Target: DUF2147 domain-containing protein

Target sequence: MMNTRFLRNFVLFLGLSTPFTVHATPFDPLIGTWKVVDSRTGSYLSDIVIRRNSKTEQYSAVIVKMYPSAQETVPTTCTLCSGSLKDQPIIGMEVLTGLKMLIQNEEFGQGVWVNPYDGYKYSINGRLSKTGKMLNINAKNPSNNTFRNMTWIRL

Starting minibinder: SPEAIIKRIIKDLSPELRKKQMKLFRKALKKARKKGKKKGMSPQAVLSEALIYVMLIAGANGELIMD

The predicted pose of the binder on its target:
């Protein structure tokens, strides 16, 4: 039956179908930019960048954006923080340290999160959604029984 | 200043890596400023974009962390 071109030609044309955007996305479930949302109010609090120390396998995060609030003045420095964080600019502040993967791609814990509004340190645990696009965060300050529930949404 | 912010973010890297990351940040900031002039971005938005680039794409702490 015929076609001298049948196998040779369609292989050559597949070169145009290669993905134009191969993401060098980290092969890590948490690395990336996330929007921090107050679960109680739905208010956008900040954007953070999560990074991972491959030697310790611990996650940290830095604030890169603060959102305006109708309820309170948004701080630019952490005046209520203690230690090395006191009076530091909030943009660029390391608000998360020491977070570990406890269950592969599913549960994370043992992290310390600093709320830039009150300066308190919270022990945090997080559960990653099946899609990898949402983290449900429970933050507890054991010293004063305060709680914060946050939803971190992958951007 | 933008330089003070990035210096704080990278303070725990080795001196050689800090020098490399400062160079990458200055390059990223220049690109973000050019984009900001074109799109009318605020100085804060420009800084945010440069920080995201250095921390994720150029891998300031992430390349050491991810490797």
């Amino acid at each position: 039956m015929m076609n001298t071109r049948f196998l040779r030609n369609f292989v050559l044309f597949l070169g145009l179908s290669t993905p134009f955007t191969v993401h060098a996305t980290p092969f890590d479930p948490l690395i990336g930019t996330w929007k921090v949302v107050d679960s109680r109010t739905g208010s956008y609090l900040s954007d953070i960048v999560i990074r991972r120390n491959s030697k310790t396998e611990q996650y940290s995060a830095v604030i890169v954006k603060m959102y305006p609030s109708a309820q309170e003045t948004v701080p630019t420095t952490c005046t209520l923080c203690s230690g090395s964080l006191k009076d530091q600019p909030i943009i660029g502040m390391e608000v998360l340290t020491g977070l570990k993967m406890l269950i592969q791609n599913e549960e994370f814990g043992q992290g310390v999160w600093v709320n830039p509004y009150d300066g308190y340190k919270y022990s945090i645990n997080g559960r990653l959604s099946k899609t990898g696009k949402m983290l449900n965060i429970n933050a507890k300050n054991p010293s004063n029984n305060t709680f914060r529930n946050m939803t971190w949404i992958r951007l | 200043s933008p330089e003070a912010i990035i210096k704080r973010i990278i303070k725990d890297l080795s001196p050689e890596l800090r020098k490399k990351q400062m160079k990458l940040f200055r390059k990223a900031l220049k690109k973000a400023r050019k984009k900001g002039k074109k799109k009318g971005m605020s100085p804060q938005a420009v800084l945010s974009e440069a920080l995201i680039y250095v921390m994720l794409i150029a891998g300031a702490n992430g390349e050491l962390i991810m490797d």

All structures and outcomes were computed, and none was measured experimentally.

## Mutant 1

With p.Met55Asp, the binder was predicted to bind less avidly. Its Met55, in helix 3, had packed against target Val49 and Val62, whereas the mutant had no reliable pose. A carboxylate probably suited these nonpolar strand residues poorly.

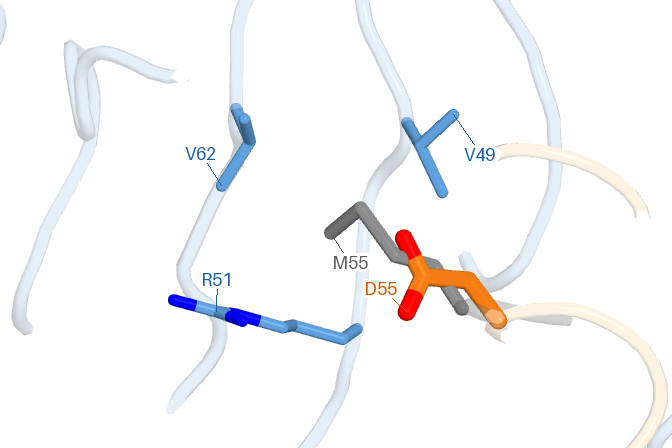
Overlay of p.Met55Asp near target Val49, Arg51 and Val62, with the old side chain gray, the new orange and target residues blue. Only one of the repeated predictions is pictured each time, with dashes for its possible hydrogen bonds; a bond that most other predictions lack is treated as absent in the text.

## Mutant 2

For p.Gly62Tyr, predicted affinity was essentially flat. Neither residue at this binder loop position touched the target consistently, and the starting design remained the incumbent.

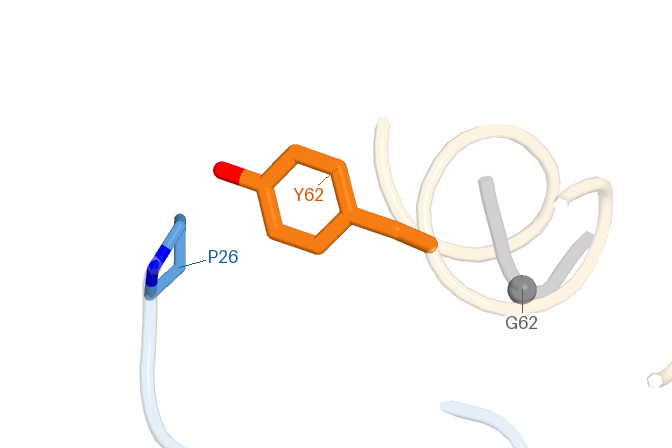
Overlay of p.Gly62Tyr with target Pro26.

## Mutant 3

Modelling of p.Ser48Asp + p.Leu51Lys + p.Asp67Glu indicated severely impaired binding and left the pose uncertain. Binder Ser48 had hydrogen-bonded to the target's Val64 backbone, Leu51 had grazed target Val64 and Ile91, and Asp67 had brushed target Ser54. New charges beside a hydrophobic patch were a plausible cause.

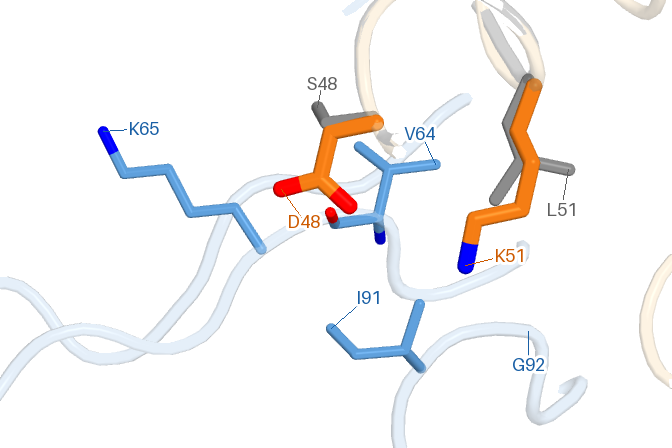
Overlay of p.Ser48Asp + p.Leu51Lys near target Val64, Lys65 and Ile91.

## Mutant 4

The p.Ile5Met + p.Leu51Asp + p.Ile65Ser change seemed to hurt predicted binding badly, with no dependable pose. The original residues had only skimmed the target: binder Ile5 at Ile91 and Gly92, Leu51 at Val64 and Ile91, and Ile65 at Arg52 through Ser54. Charge at binder position 51 was again suspect, but not isolated.

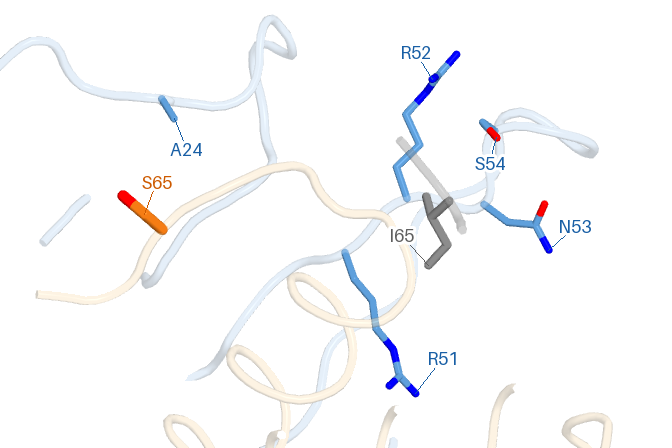
Overlay of p.Ile65Ser near target Arg52, Asn53 and Ser54.

## Mutant 5

The p.Leu64Ala variant showed reduced binding in the model and could not be placed reliably. Binder Leu64, in the terminal loop, had made no consistent target contact, so the contacts offered no explanation.

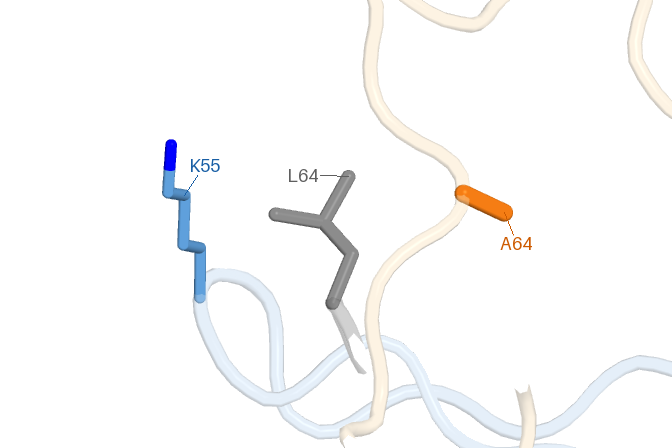
Overlay of p.Leu64Ala with target Lys55.

## Mutant 6

With p.Ile9Ala + p.Leu56Glu + p.Leu64Phe, the binder was expected to bind far less avidly, and its pose was unresolved. Binder Ile9, in helix 1, had rested on target Val62 and Gly92, and binder Leu56 on target Gly32 and Val49. Shrinking one and charging the other may have weakened hydrophobic packing, though Phe64 could also have contributed.

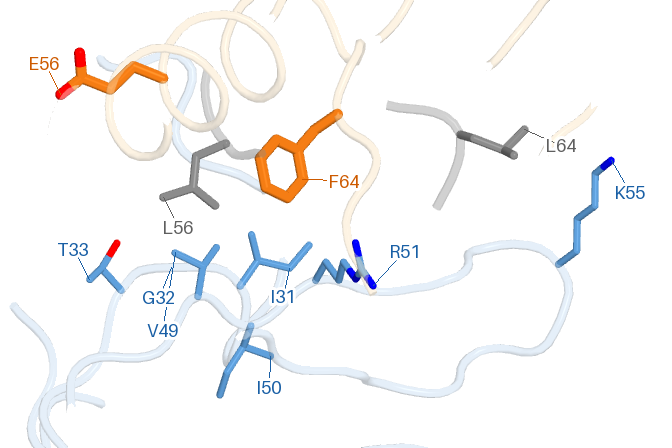
Overlay of p.Leu56Glu + p.Leu64Phe near target Ile31, Gly32 and Val49.

## Mutant 7

For p.Leu47Glu + p.Leu56Phe + p.Asn61Ser, predicted affinity fell steeply, and no credible pose emerged. Binder Leu47 had packed against target Ile91, an unlikely partner for glutamate. Phenylalanine might also have fitted poorly at target Gly32 and Val49, while binder Asn61 had lacked a stable contact.

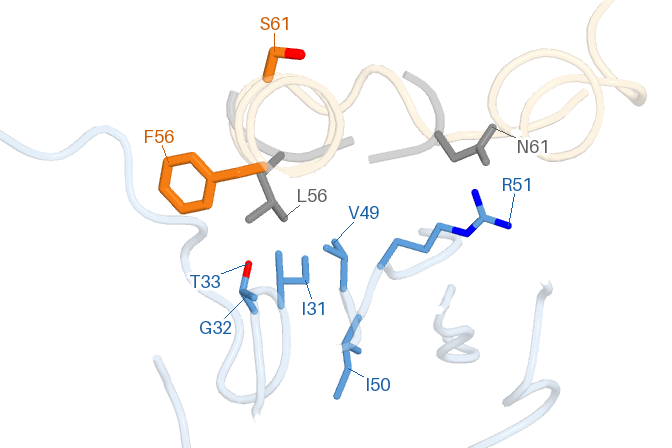
Overlay of p.Leu56Phe + p.Asn61Ser near target Ile31, Gly32 and Val49.

## Mutant 8

Modelling of p.Leu51Ile indicated improved binding, and this mutant became the incumbent. Like leucine, isoleucine lightly touched target Val64 and Ile91, but it also reached Val62 and Gly92. The pose shifted, and binder Arg8 gained packing against target Gln88. The β-branched side chain may have seated helix 3 better while keeping it nonpolar.

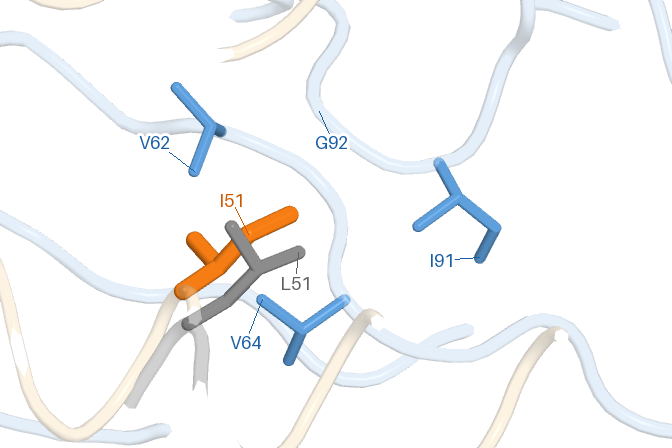
Close-up of p.Leu51Ile with target Val62, Val64, Ile91 and Gly92.

## Mutant 9

The p.Ile51Leu + p.Met55Leu + p.Leu64Phe change seemed to hurt predicted binding. Binder position 51 lost its added reach, and Leu55 kept target Val49 but lost Arg51 and Val62. In the incumbent, binder Leu64 had packed on target Arg51 and formed backbone hydrogen bonds with Arg52 and Ser54; Phe64 instead lay against target Ile31. The pose moved, and binder Arg8, Ser48 and Leu56 also lost packing.

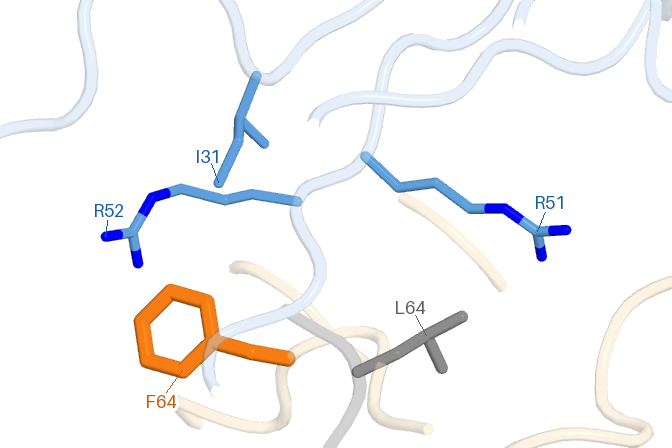
Close-up of p.Leu64Phe with target Ile31, Arg51 and Arg52.

## Mutant 10

The p.Leu56Met + p.Gly62Ala + p.Asp67Asn variant showed weaker predicted binding. Binder Met56 retained target Gly32 but not Val49. Binder Ala62 merely brushed target Ile31, lacking the backbone hydrogen bond Gly62 had made with target Arg52. Either loss could have mattered, while binder position 67 still grazed target Lys55.

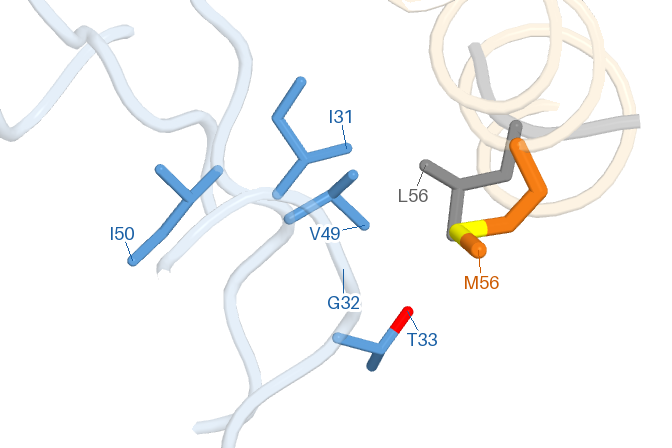
Close-up of p.Leu56Met with target Gly32 and Val49.

## Mutant 11

With p.Gly62Asp, the binder was predicted to bind less avidly. Aspartate packed on target Ser54 in place of the backbone bond to Arg52, the pose shifted, and binder Leu64 lost its packing on target Arg51. Glycine's flexibility may have mattered once this loop engaged the target, which it had not done at this position when tyrosine was tolerated.

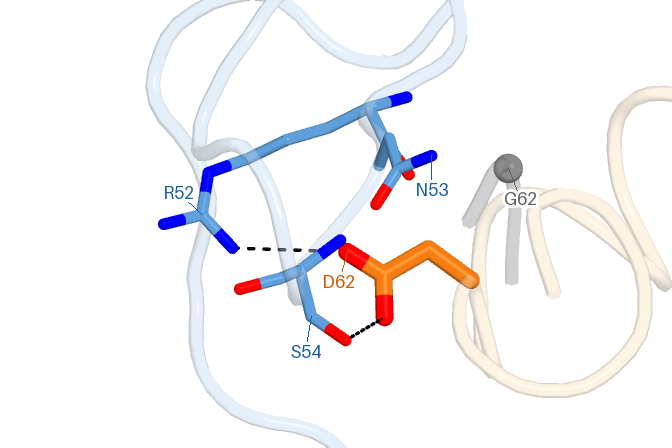
Overlay of p.Gly62Asp near target Arg52, Asn53 and Ser54.

## Mutant 12

For p.Ile9Gln + p.Ile65His + p.Met66Thr, computed affinity dropped sharply, with no trustworthy pose. Binder Ile9 had made a backbone hydrogen bond to target Arg51, Ile65 had skimmed target Ser54 and Lys55, and Met66 had packed on target Asn53 and bonded through its backbone to Lys55. More polar side chains perhaps unsettled both helix 1 and the loop.

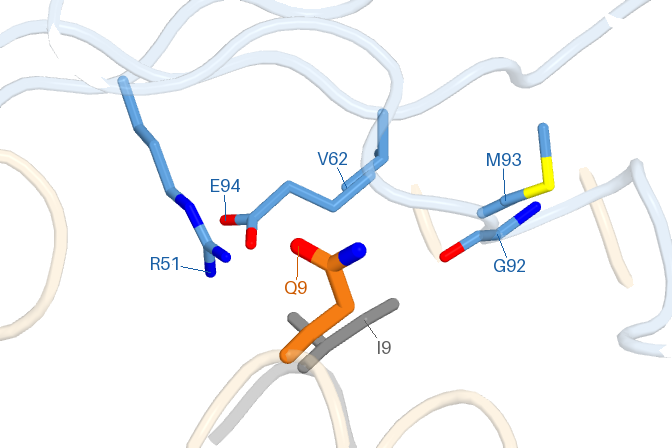
Overlay of p.Ile9Gln near target Arg51, Val62 and Gly92.

## Mutant 13

Modelling of p.Arg8Asn + p.Ser48Trp + p.Asn61Thr indicated greatly impaired binding and an undefined pose. Binder Arg8 had packed against and hydrogen-bonded to target Gln88, which asparagine might not reach. Tryptophan probably crowded the close approach of binder position 48 to target Val64, whereas binder Asn61 had only brushed target Ile31.

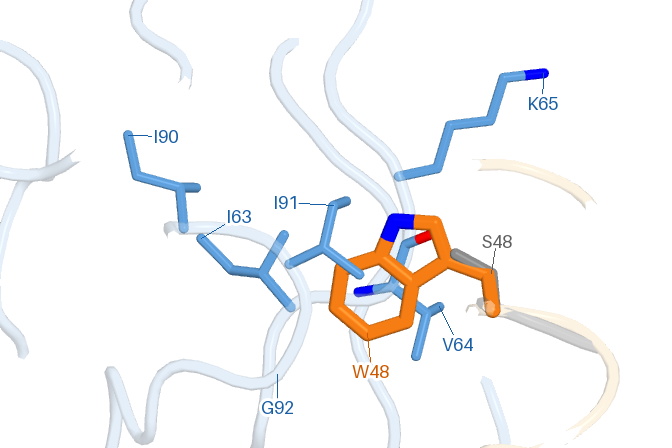
Overlay of p.Ser48Trp near target Val64, Lys65 and Ile91.

## Mutant 14

The p.Leu56Tyr change seemed to hurt predicted binding. Tyrosine kept the packing on target Gly32 but lost Val49, as methionine had. Leucine's compact, branched shape apparently spanned both residues better.

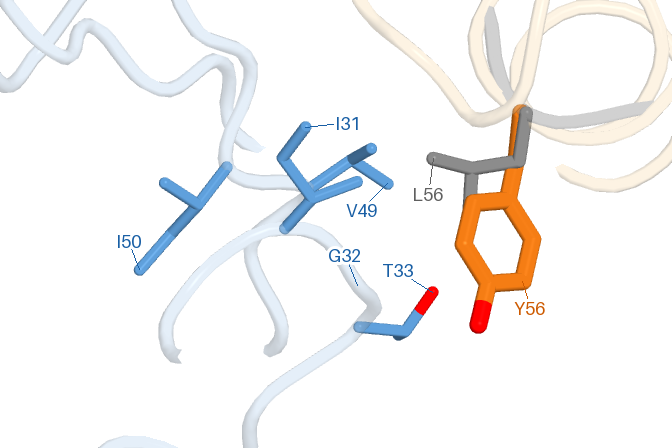
Close-up of p.Leu56Tyr with target Gly32 and Val49.

## Mutant 15

The p.Ser48Gly variant showed much stronger predicted binding and became the incumbent. Glycine gave up serine's hydrogen bond and packing at target Val64, only grazing Val64 and Ile91. The contacts did not explain the gain, although removing the side chain may have eased a tight fit in this pose.

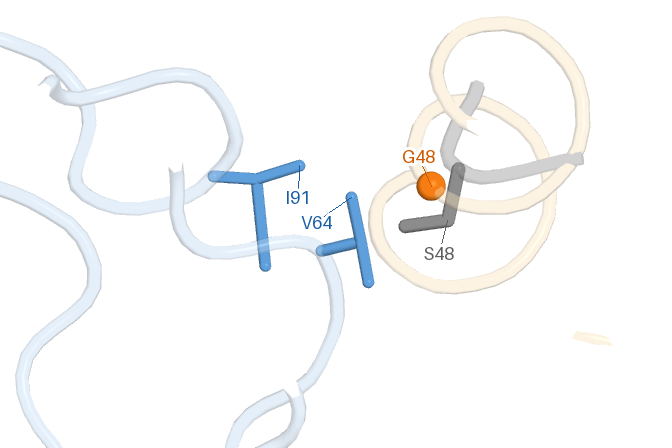
Close-up of p.Ser48Gly with target Val64 and Ile91.

## Mutant 16

With p.Ile52Tyr + p.Leu56Trp + p.Met66Asn, the binder was expected to bind less avidly. Binder Tyr52 kept target Val64 and added Thr33, but Trp56 lost steady contact, and Asn66 lost methionine's packing on target Asn53 and Lys55 and its backbone bond to Lys55. In the shifted pose, binder Gln44 gained target Thr76, while Arg8 lost packing on target Gln88. The losses apparently outweighed the gains.

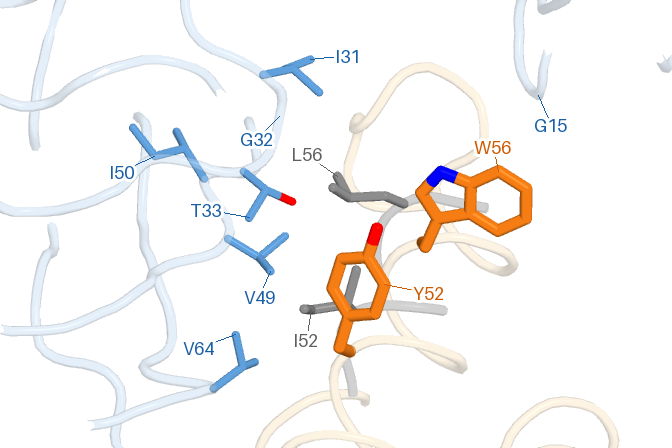
Close-up of p.Ile52Tyr + p.Leu56Trp near target Gly32, Thr33, Val49 and Val64.

## Mutant 17

For p.Ile6Met + p.Gly48Ser + p.Asp67Gln, predicted affinity rose greatly, making this mutant the incumbent. Binder Ser48 regained its hydrogen bond to the target's Val64 backbone and packed on Lys65. Binder Gln67 exchanged a backbone bond to target Lys55 for light contact with Asn53 through Lys55, and neither residue at position 6 touched the target steadily.

The pose shifted: binder Ile5 moved from target Gly92 to Ile91, Gln44 gained target Thr76, and Ile52 gained target Lys65. Packing was lost between binder Arg8 and target Gln88, and between binder Met55 and target Arg51. No single mutation could be credited, and serine's value appeared to depend on its context.

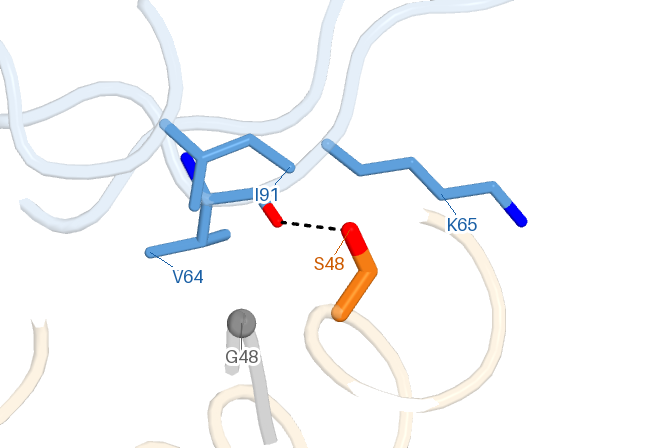
Close-up of p.Gly48Ser with target Val64, Lys65 and Ile91.

## Final design and target preferences

Mutant 17 was the best overall, with a confidently modelled interface and far stronger predicted binding than the start. It carried p.Ile6Met + p.Leu51Ile + p.Asp67Gln.

Final sequence: SPEAIMKRIIKDLSPELRKKQMKLFRKALKKARKKGKKKGMSPQAVLSEAIIYVMLIAGANGELIMQ

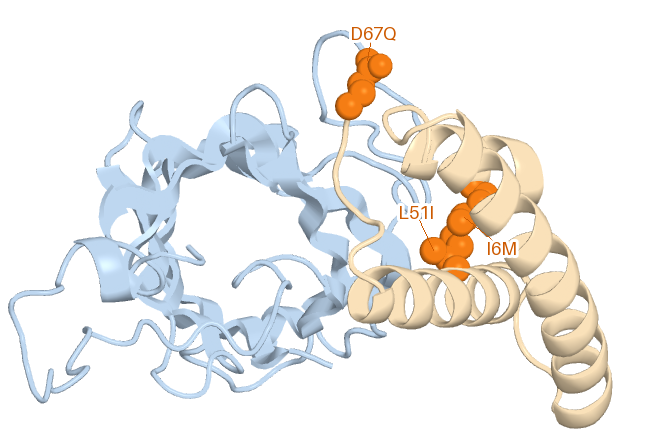
The final complex, with the target pale blue, the binder pale orange and side chains differing from the start as orange spheres.

The predictions favored aliphatic side chains over target Val49, Val62, Val64, Ile91 and Gly92, supplied by binder Ile5, Ile9, Leu47, Ile51, Ile52 and Met55. Isoleucine was preferred to leucine at binder position 51, and leucine to every replacement tried at 56. Position 48, beside target Val64, suited a small residue, either glycine or serine depending on context.

The binder's terminal loop formed another anchor. Leu64, Ile65 and Met66 packed along target Arg51 through Ser54, with backbone hydrogen bonds from Leu64 and Met66, and glycine was favored at 62 once the loop was engaged. The predictions disfavored charge at binder positions 47, 48, 51, 55 and 56, aromatic bulk at 48 and 56, and trimming Leu64. Among these, only Asp55, Tyr56 and Ala64 were tested alone, so the rest remained inferences from combined mutations.